Designing a nanobody against a DUF4296 domain-containing protein from Bacteroidota

Target sequence: MKKLNVLILVFWLWSCNEKLLEKPDNLIEKEKMVQILTDVAIVNAAKITNVSILRDNNIDPMAYVFERHGIDSLQFVESDRYYASLPAEYEEIYLKVEAVLEGRQKEFEDAKAKKDSLMRLEAERKQKAAKKLKDSLR

Starting nanobody, numbered sequentially along the chain: QVQLQESGGGLVQAGGSLRLSCAASGTISRILLAGWYRQAPGKEREFVATITLNGNTYYADSVKGRFTISRDNAKNTVYLQMNSLKPEDTAVYYCAVSLFFGAGTIYWGQGTQVTVSS

A model of the two together, with the target as the first chain:
Amino acid sequence: MKKLNVLILVFWLWSCNEKLLEKPDNLIEKEKMVQILTDVAIVNAAKITNVSILRDNNIDPMAYVFERHGIDSLQFVESDRYYASLPAEYEEIYLKVEAVLEGRQKEFEDAKAKKDSLMRLEAERKQKAAKKLKDSLR
Amino acid sequence: QVQLQESGGGLVQAGGSLRLSCAASGTISRILLAGWYRQAPGKEREFVATITLNGNTYYADSVKGRFTISRDNAKNTVYLQMNSLKPEDTAVYYCAVSLFFGAGTIYWGQGTQVTVSS
Repeated sequence: MKKLNVLILVFWLWSCNEKLLEKPDNLIEKEKMVQILTDVAIVNAAKITNVSILRDNNIDPMAYVFERHGIDSLQFVESDRYYASLPAEYEEIYLKVEAVLEGRQKEFEDAKAKKDSLMRLEAERKQKAAKKLKDSLR
Repeated sequence: QVQLQESGGGLVQAGGSLRLSCAASGTISRILLAGWYRQAPGKEREFVATITLNGNTYYADSVKGRFTISRDNAKNTVYLQMNSLKPEDTAVYYCAVSLFFGAGTIYWGQGTQVTVSS
């Protein structure tokens, strides 16, 4: 009991001696990082959902994300690693990205529901028109 | 170093059930997105199921209604509950995980064999 508690405390102190990650000179600002990580999440969702994209090494949608935001891969990797090492920054960025993705999901669902409703109405109109024509030929 | 630990595969009779697990370790990053894929001998790897950050799920038509993907964020683990198993479900099953912080990397498990006997 006492020896276990001392071992846990000593191990914790050794962890405190680890060198903290240095802030990159070209650190991506948090607000911009939220937008980039949102796009990364969307891109990775497309890649995971479609097996042919996962097999096709000639498609690099991450390069498109980097170009869109005016950043390069090294800048992104270093910024990503830095923010991931800071629990408070991690949580703030995570919650903001989650909120953006939730809003976009709702927007997509609303658009799909509208499209499906219009397709049902058109199908009903065609069905009624076909029935009316059939009845008039009798 | 991010590692995926897959488990839960094995041999089962048709009509039986298995639960696959995929746990991400070596990171404090949460799972952003995860999926299950399968590959039968001589066939291409095919999509089985995926689960998003917000818990929304998507399934291949061949497994819809029989398989359920879920996640436990506290354990950084994704599950695939496979019910009403058929011989056609025989394959190596792979999990794929995207972490919130991971520089856009998709991590793949080593695969777990599922064999459904008639």

All structures and binding outcomes described here were predicted by computation, and none came from an assay.

1. The first design put valine in place of Leu33 in CDR1 and leucine in place of Phe100 in CDR3. Its predicted binding strength seemed higher than that of the starting nanobody. Leu33 had rested against the target's Asn44, Ala45 and Ile48, and the shorter valine kept Ala45 and Ile48. Leu100 retained the target's Tyr94 and Val97 but exchanged Leu37 and Ile93 for Tyr90. The binder's Thr50 also gained a hydrogen bond to the target's Thr49. Smaller hydrophobic side chains may have let the surfaces fit better, although neither substitution was tested alone. This design became the template, the best so far, on which further substitutions were made and against which they were judged.

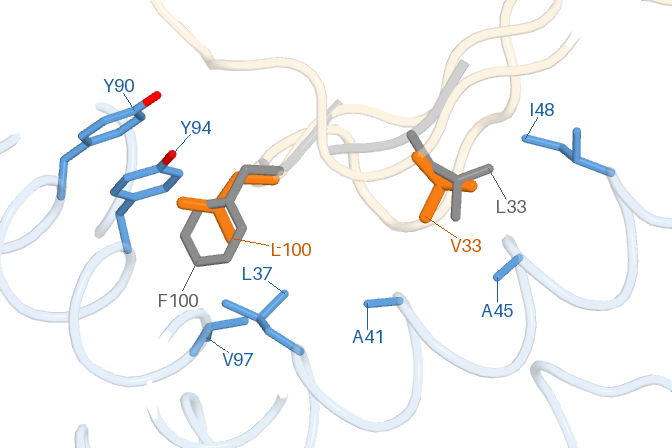
Valine in place of Leu33 and leucine in place of Phe100, near the target's Ala45, Ile48, Tyr90 and Tyr94, with old side chains gray, new ones orange and target residues blue. In every panel, a dashed line is a polar contact in that particular model; a bond that most other predictions lack is treated as absent in the text.

2. Leucine in place of Asn56 in CDR2, with tyrosine in place of Leu100, was predicted to weaken binding greatly. No reliable bound structure emerged, so only the old contacts offered clues. Asn56 had hydrogen-bonded to the target's Gln105, which a leucine side chain cannot do. Tyrosine brought a ring and a hydroxyl to the site Leu100 had occupied against the target's Tyr90, Tyr94 and Val97. Either change could have been responsible, and the template was kept.

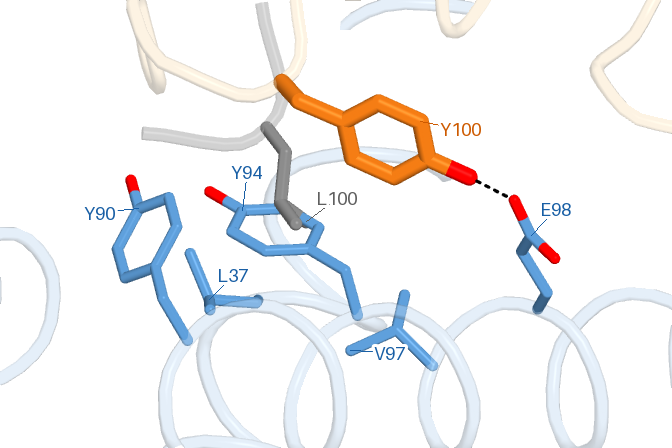
Tyrosine in place of Leu100, with the target's Leu37, Tyr90, Tyr94, Val97 and Glu98.

3. Tyrosine in place of Asn54 in CDR2 and leucine in place of Ile106 in CDR3 made predicted binding much weaker. The complex could not be modelled with confidence. Asn54 had only grazed the target's Leu101, Glu102 and Gln105, whereas Ile106 had lain against its Asn44, Lys47 and Ile48. A large ring might have crowded the first site, or leucine's different branching might have fitted the second poorly. Both were discarded.

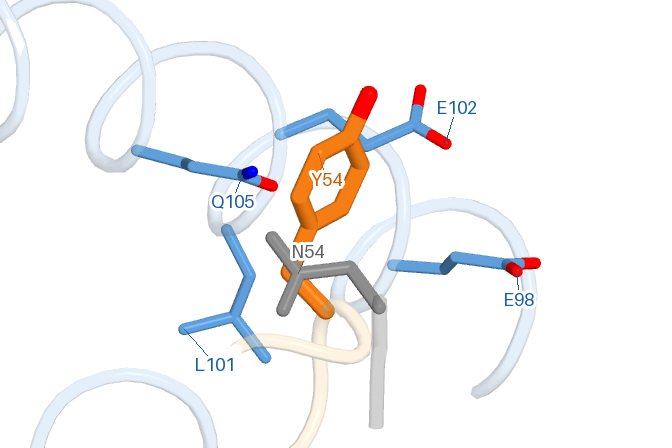
Tyrosine in place of Asn54, laid onto the template's pose beside the target's Glu98, Leu101, Glu102 and Gln105.

4. This design had aspartate in place of Thr52 in CDR2, and proline in place of Gly104 and threonine in place of Ile106 in CDR3. Its computed binding strength seemed far below the template's, and its placement on the target was uncertain. The backbone of Gly104 had hydrogen-bonded to the target's Asn44, and proline both restricts a backbone and lacks an amide hydrogen. Threonine offered less hydrophobic surface than Ile106, while aspartate placed a charge near the target's Ala45. These possible costs could not be separated, and the template stood.

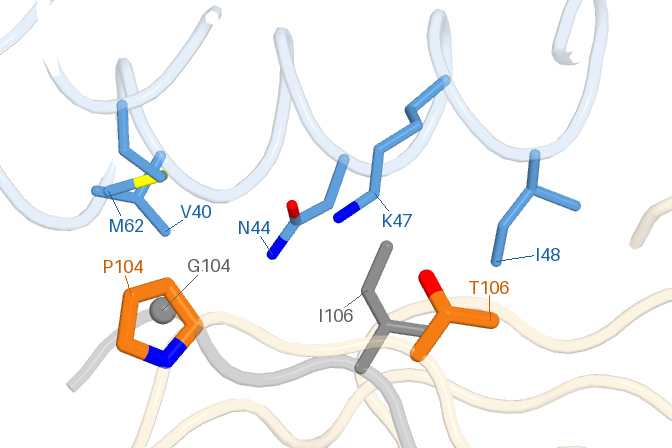
Proline in place of Gly104 and threonine in place of Ile106, near the target's Val40, Asn44, Lys47, Ile48 and Met62.

5. Alanine in place of Gly35 in CDR1 weakened predicted binding. Glycine had scarcely reached the target's Ile48, and the added methyl group packed against it. However, the binder's Thr50 lost its hydrogen bond to the target's Thr49, though it still touched that residue, and the binder's Gly104 lost its bond to the target's Asn44. Even a small addition here apparently disturbed more than it supplied, so glycine stayed.

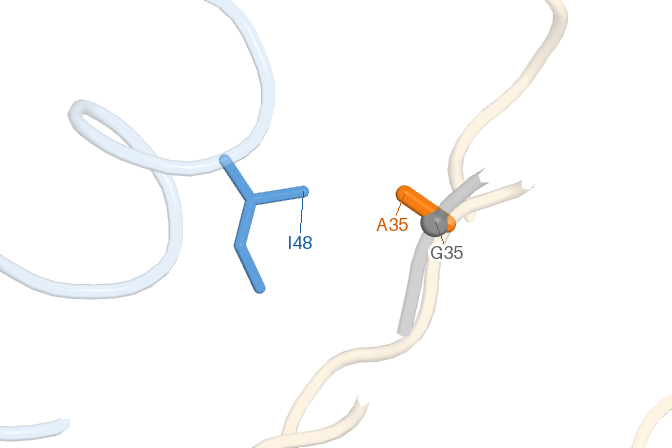
Alanine in place of Gly35, next to the target's Ile48.

6. Methionine in place of Phe101 in CDR3 made modelled binding far weaker, leaving no dependable complex. The phenylalanine ring had nestled among the target's Leu37, Asp80, Tyr83, Ala84, Tyr90 and Ile93. Methionine is also hydrophobic, but it is flexible and lacks a flat face, so it may have anchored this template's loop less well. The substitution was dropped.

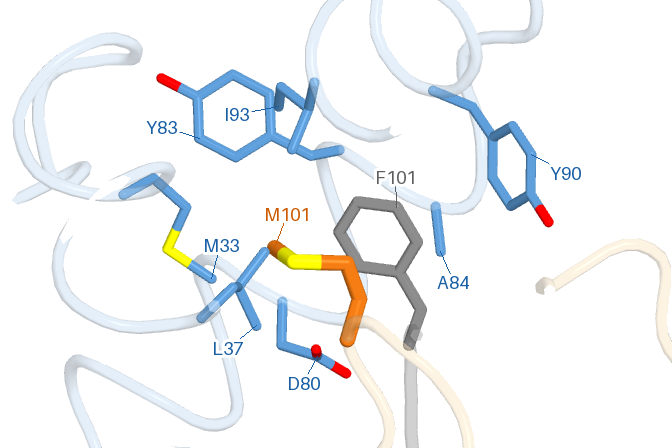
Methionine in place of Phe101, laid onto the template's pose among the target's Leu37, Asp80, Tyr83, Ala84, Tyr90 and Ile93.

7. With isoleucine in place of Val33 and asparagine in place of Phe101, predicted binding strength seemed much lower than for the template. No trustworthy arrangement of the two proteins was found. Short, polar asparagine was unlikely to reproduce the ring's packing in this template, and isoleucine added bulk where valine had met the target's Ala45 and Ile48. The previous design made position 101 the likelier cause, without clearing position 33. Neither substitution was kept.

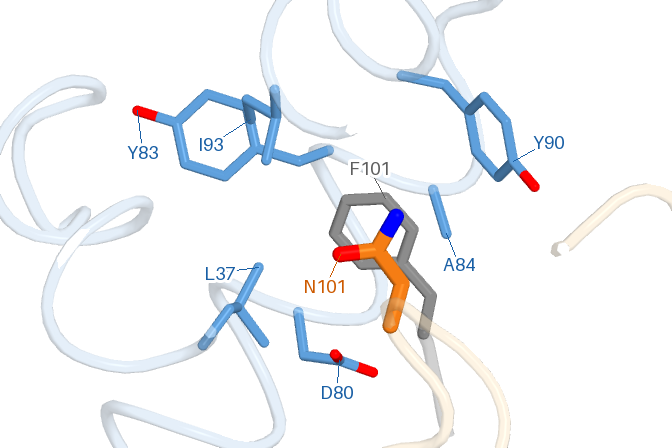
Asparagine in place of Phe101, laid onto the template's pose near the target's Leu37, Tyr83, Ala84, Tyr90 and Ile93.

8. Isoleucine in place of Val33, arginine in place of Gly35 and isoleucine in place of Thr50 in CDR2 were together predicted to weaken binding severely. The model settled on no convincing complex. Isoleucine at position 50 could not preserve the hydroxyl's hydrogen bond to the target's Thr49, and arginine put a long, charged side chain where even alanine had been unfavorable. Crowding around the target's Ile48 was a plausible explanation. The template was unchanged.

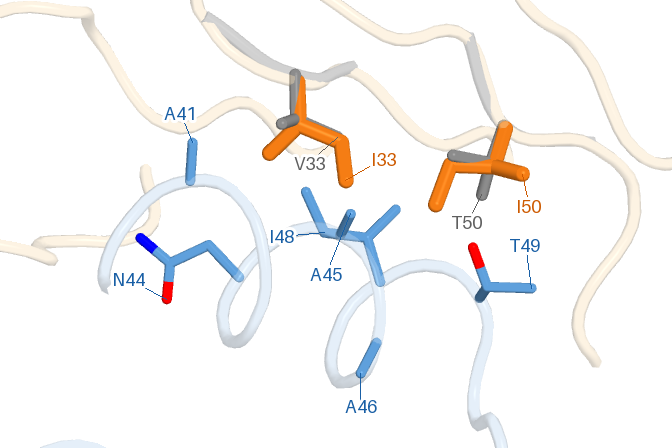
Isoleucine in place of both Val33 and Thr50, laid onto the template's pose along the target's Asn44, Ala45, Ile48 and Thr49.

9. Leucine in place of Gly104 made predicted binding stronger. Glycine had offered only its backbone hydrogen bond to the target's Asn44, whereas leucine reached a hydrophobic patch formed by the target's Val40, Met62, Phe66 and Phe76. Neighboring contacts changed too. The binder's Leu100 and Phe101 gained backbone hydrogen bonds to the target's Tyr90, while Phe101 drew away from the target's Leu37, Tyr83 and Ile93. The gain probably came from filling the patch, reseating CDR3, or both. This design became the template.

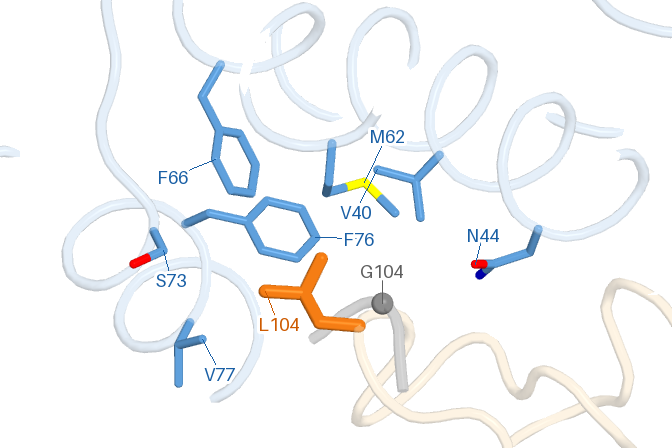
Leucine in place of Gly104, with the target's Val40, Asn44, Met62, Phe66 and Phe76.

10. For the variant with phenylalanine in place of Leu99 in CDR3, computed binding strength seemed lower than for the template. Neither side chain made lasting contact with the target, so the effect was presumably indirect. The binder's Leu100 and Phe101 lost their backbone hydrogen bonds to the target's Tyr90, and new contacts elsewhere, including a backbone bond from the binder's Arg30 to that tyrosine, apparently did not compensate. The template kept its leucine.

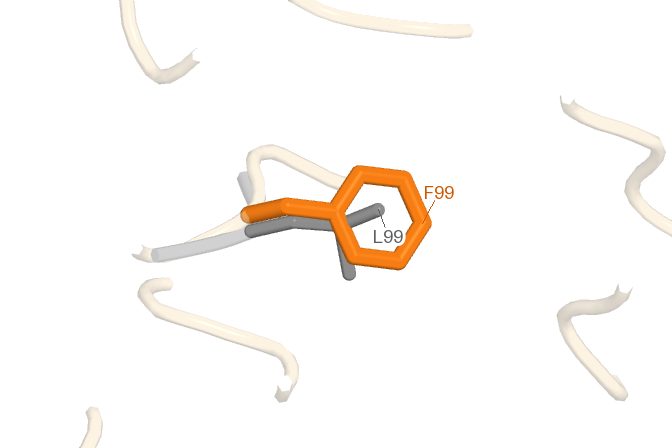
Phenylalanine in place of Leu99, with no target residue close enough to be drawn.

11. Leucine in place of Thr52 improved predicted binding. Threonine had only brushed the target's Ala45, but the longer, nonpolar leucine packed against the target's Leu101. The binder's Asn54 gained a hydrogen bond to the target's Glu102, while the binder's Val33 and framework Tyr37 lost their packing and hydrogen bond, respectively, with the target's Ile48. A better-seated CDR2 seemed to outweigh those losses, and this design became the template.

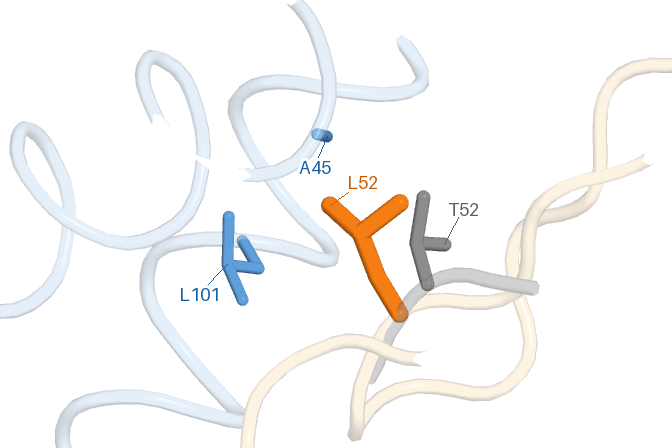
Leucine in place of Thr52, with the target's Ala45 and Leu101.

12. Asparagine in place of Tyr58 in CDR2, phenylalanine in place of Leu99 and glutamine in place of Phe101 made modelled binding stronger. Positions 58 and 99 had no persistent target contact before or after. Phe101 had by now lain against the target's Asp80, Arg81, Ala84 and Tyr90, and glutamine kept Ala84 and Tyr90, with a backbone hydrogen bond to the latter. This more polar setting may have made the ring dispensable, but the contacts did not explain the gain. Since Phe99 alone had been unfavorable in an earlier template, context evidently mattered. All three substitutions entered the template, with none individually credited.

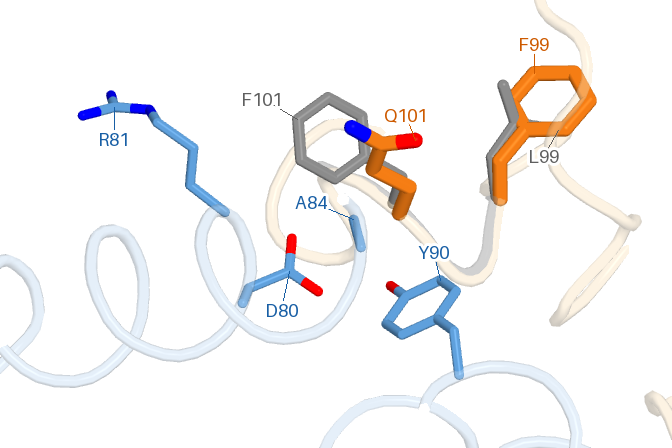
Glutamine in place of Phe101 and phenylalanine in place of Leu99, with the target's Asp80, Arg81, Ala84 and Tyr90.

13. With isoleucine in place of Ser98 in CDR3 and histidine in place of Leu104, predicted binding strength seemed far lower than for the template. Isoleucine packed against the target's Asn44 and Ile48 but gave up serine's hydrogen bond to Asn44. Histidine retained only Met62 of the target's hydrophobic patch. The nanobody shifted on the target, and its Arg30 and Leu53 lost contact with the target's Tyr94. Either substitution might have displaced it, and neither was adopted.

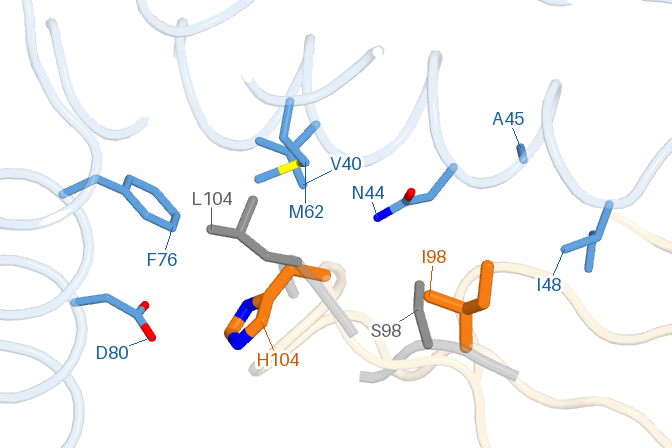
Histidine in place of Leu104 and isoleucine in place of Ser98, near the target's Val40, Asn44, Ile48, Met62 and Phe76.

14. Methionine in place of Ala103 in CDR3 was predicted to weaken binding sharply. Alanine's backbone had hydrogen-bonded to the target's Asn44. Methionine reached the target's Leu37 and Val40, but that bond disappeared, and the binder's Leu53 and Asn54 lost packing against the target's Val97 and Glu98, respectively. Making room for a long side chain may have pushed the loop out of position. Alanine was retained.

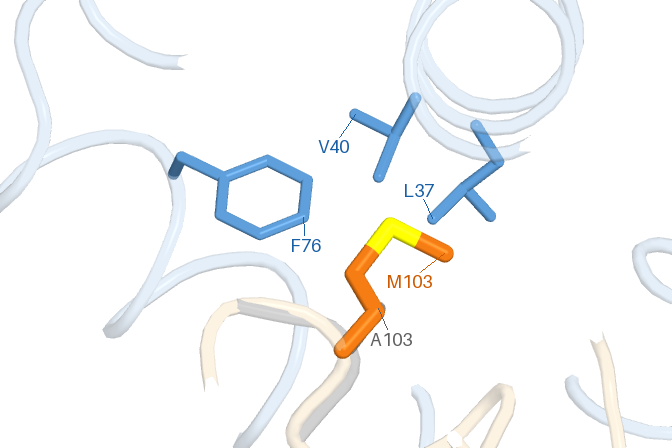
Methionine in place of Ala103, beside the target's Leu37, Val40 and Phe76.

15. Aspartate in place of Leu104 made predicted binding about the same. It still touched the target's Met62 and Phe76, though no longer Val40 or Phe66. A charge against such a hydrophobic surface would ordinarily be costly, and the contacts did not show why it was tolerated. Complete coverage of the patch was apparently not essential in this template. Without a clear gain, leucine stayed.

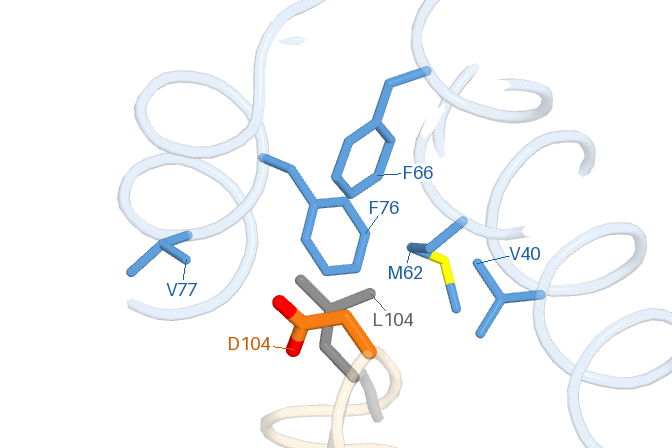
Aspartate in place of Leu104, with the target's Val40, Met62, Phe66 and Phe76.

16. This design carried isoleucine in place of Asn54, tyrosine in place of Asn56 and serine in place of Ala103. Its computed binding strength seemed lower than the template's. Ile54 lay against the target's Glu98, Leu101, Glu102 and Gln105 but could not make asparagine's hydrogen bonds to Glu102 and Gln105. Tyr56 likewise touched Gln105 without bonding to it, while Ser103 preserved the backbone bond to the target's Asn44. The loss of CDR2's hydrogen bonds was the likeliest cause, though it was not isolated. The template stood.

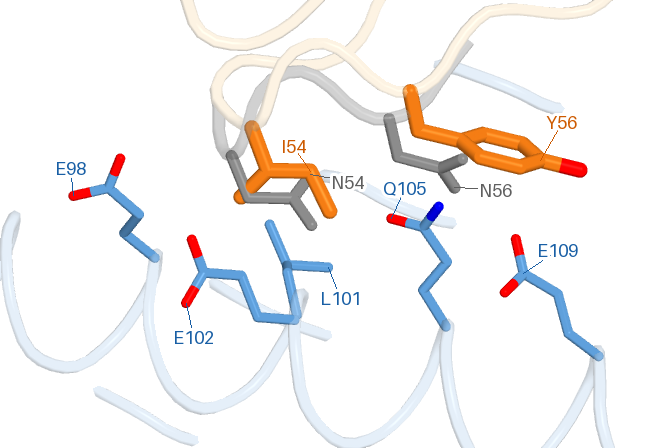
Isoleucine in place of Asn54 and tyrosine in place of Asn56, near the target's Glu98, Leu101, Glu102 and Gln105.

The best design overall was design 12, which differed from the starting nanobody by carrying Val33, Leu52, Asn58, Phe99, Leu100, Gln101 and Leu104. Its interface was modelled with confidence, and it was predicted to bind far better than the start.

Final sequence: QVQLQESGGGLVQAGGSLRLSCAASGTISRILVAGWYRQAPGKEREFVATILLNGNTNYADSVKGRFTISRDNAKNTVYLQMNSLKPEDTAVYYCAVSFLQGALTIYWGQGTQVTVSS

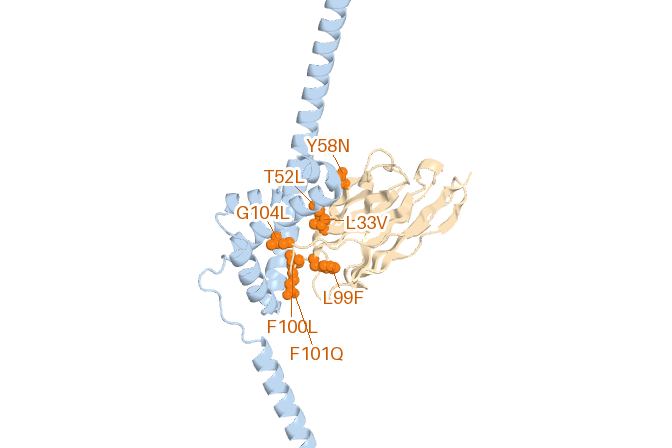
The final complex, with the target pale blue, the binder pale orange and the side chains that differ from the start shown as orange spheres.

The predictions favored medium-sized hydrophobic side chains against the target's helices. The binder's Val33 met the target's Ala41, Asn44 and Ala45, its Leu53 met Tyr94, Val97 and Glu98, and its Leu100 met Leu37, Tyr90 and Tyr94. Leucine gave gains on its own at binder positions 52 and 104, although aspartate later did about as well at 104. Binder position 101, facing the target's Ala84 and Tyr90, depended on context: methionine could not replace its ring early on, yet glutamine served in the final loop.

The favored designs also kept polar partners for the target's polar groups. The binder's Ser98 and the backbone of its Ala103 bonded to the target's Asn44, the backbone of binder residues 100 to 102 to Tyr90 and Asp80, and the binder's Asn54 and Asn56 to Glu102 and Gln105. The binder's Arg30 formed a salt bridge with the target's Glu91. The predictions argued against enlarging the binder's Gly35 or placing a long side chain at its position 103. Less firmly, because those substitutions came in groups, they argued against replacing the binder's Ile106 or trading the hydrogen bonds of its Asn54, Asn56 and Ser98 for hydrophobic bulk.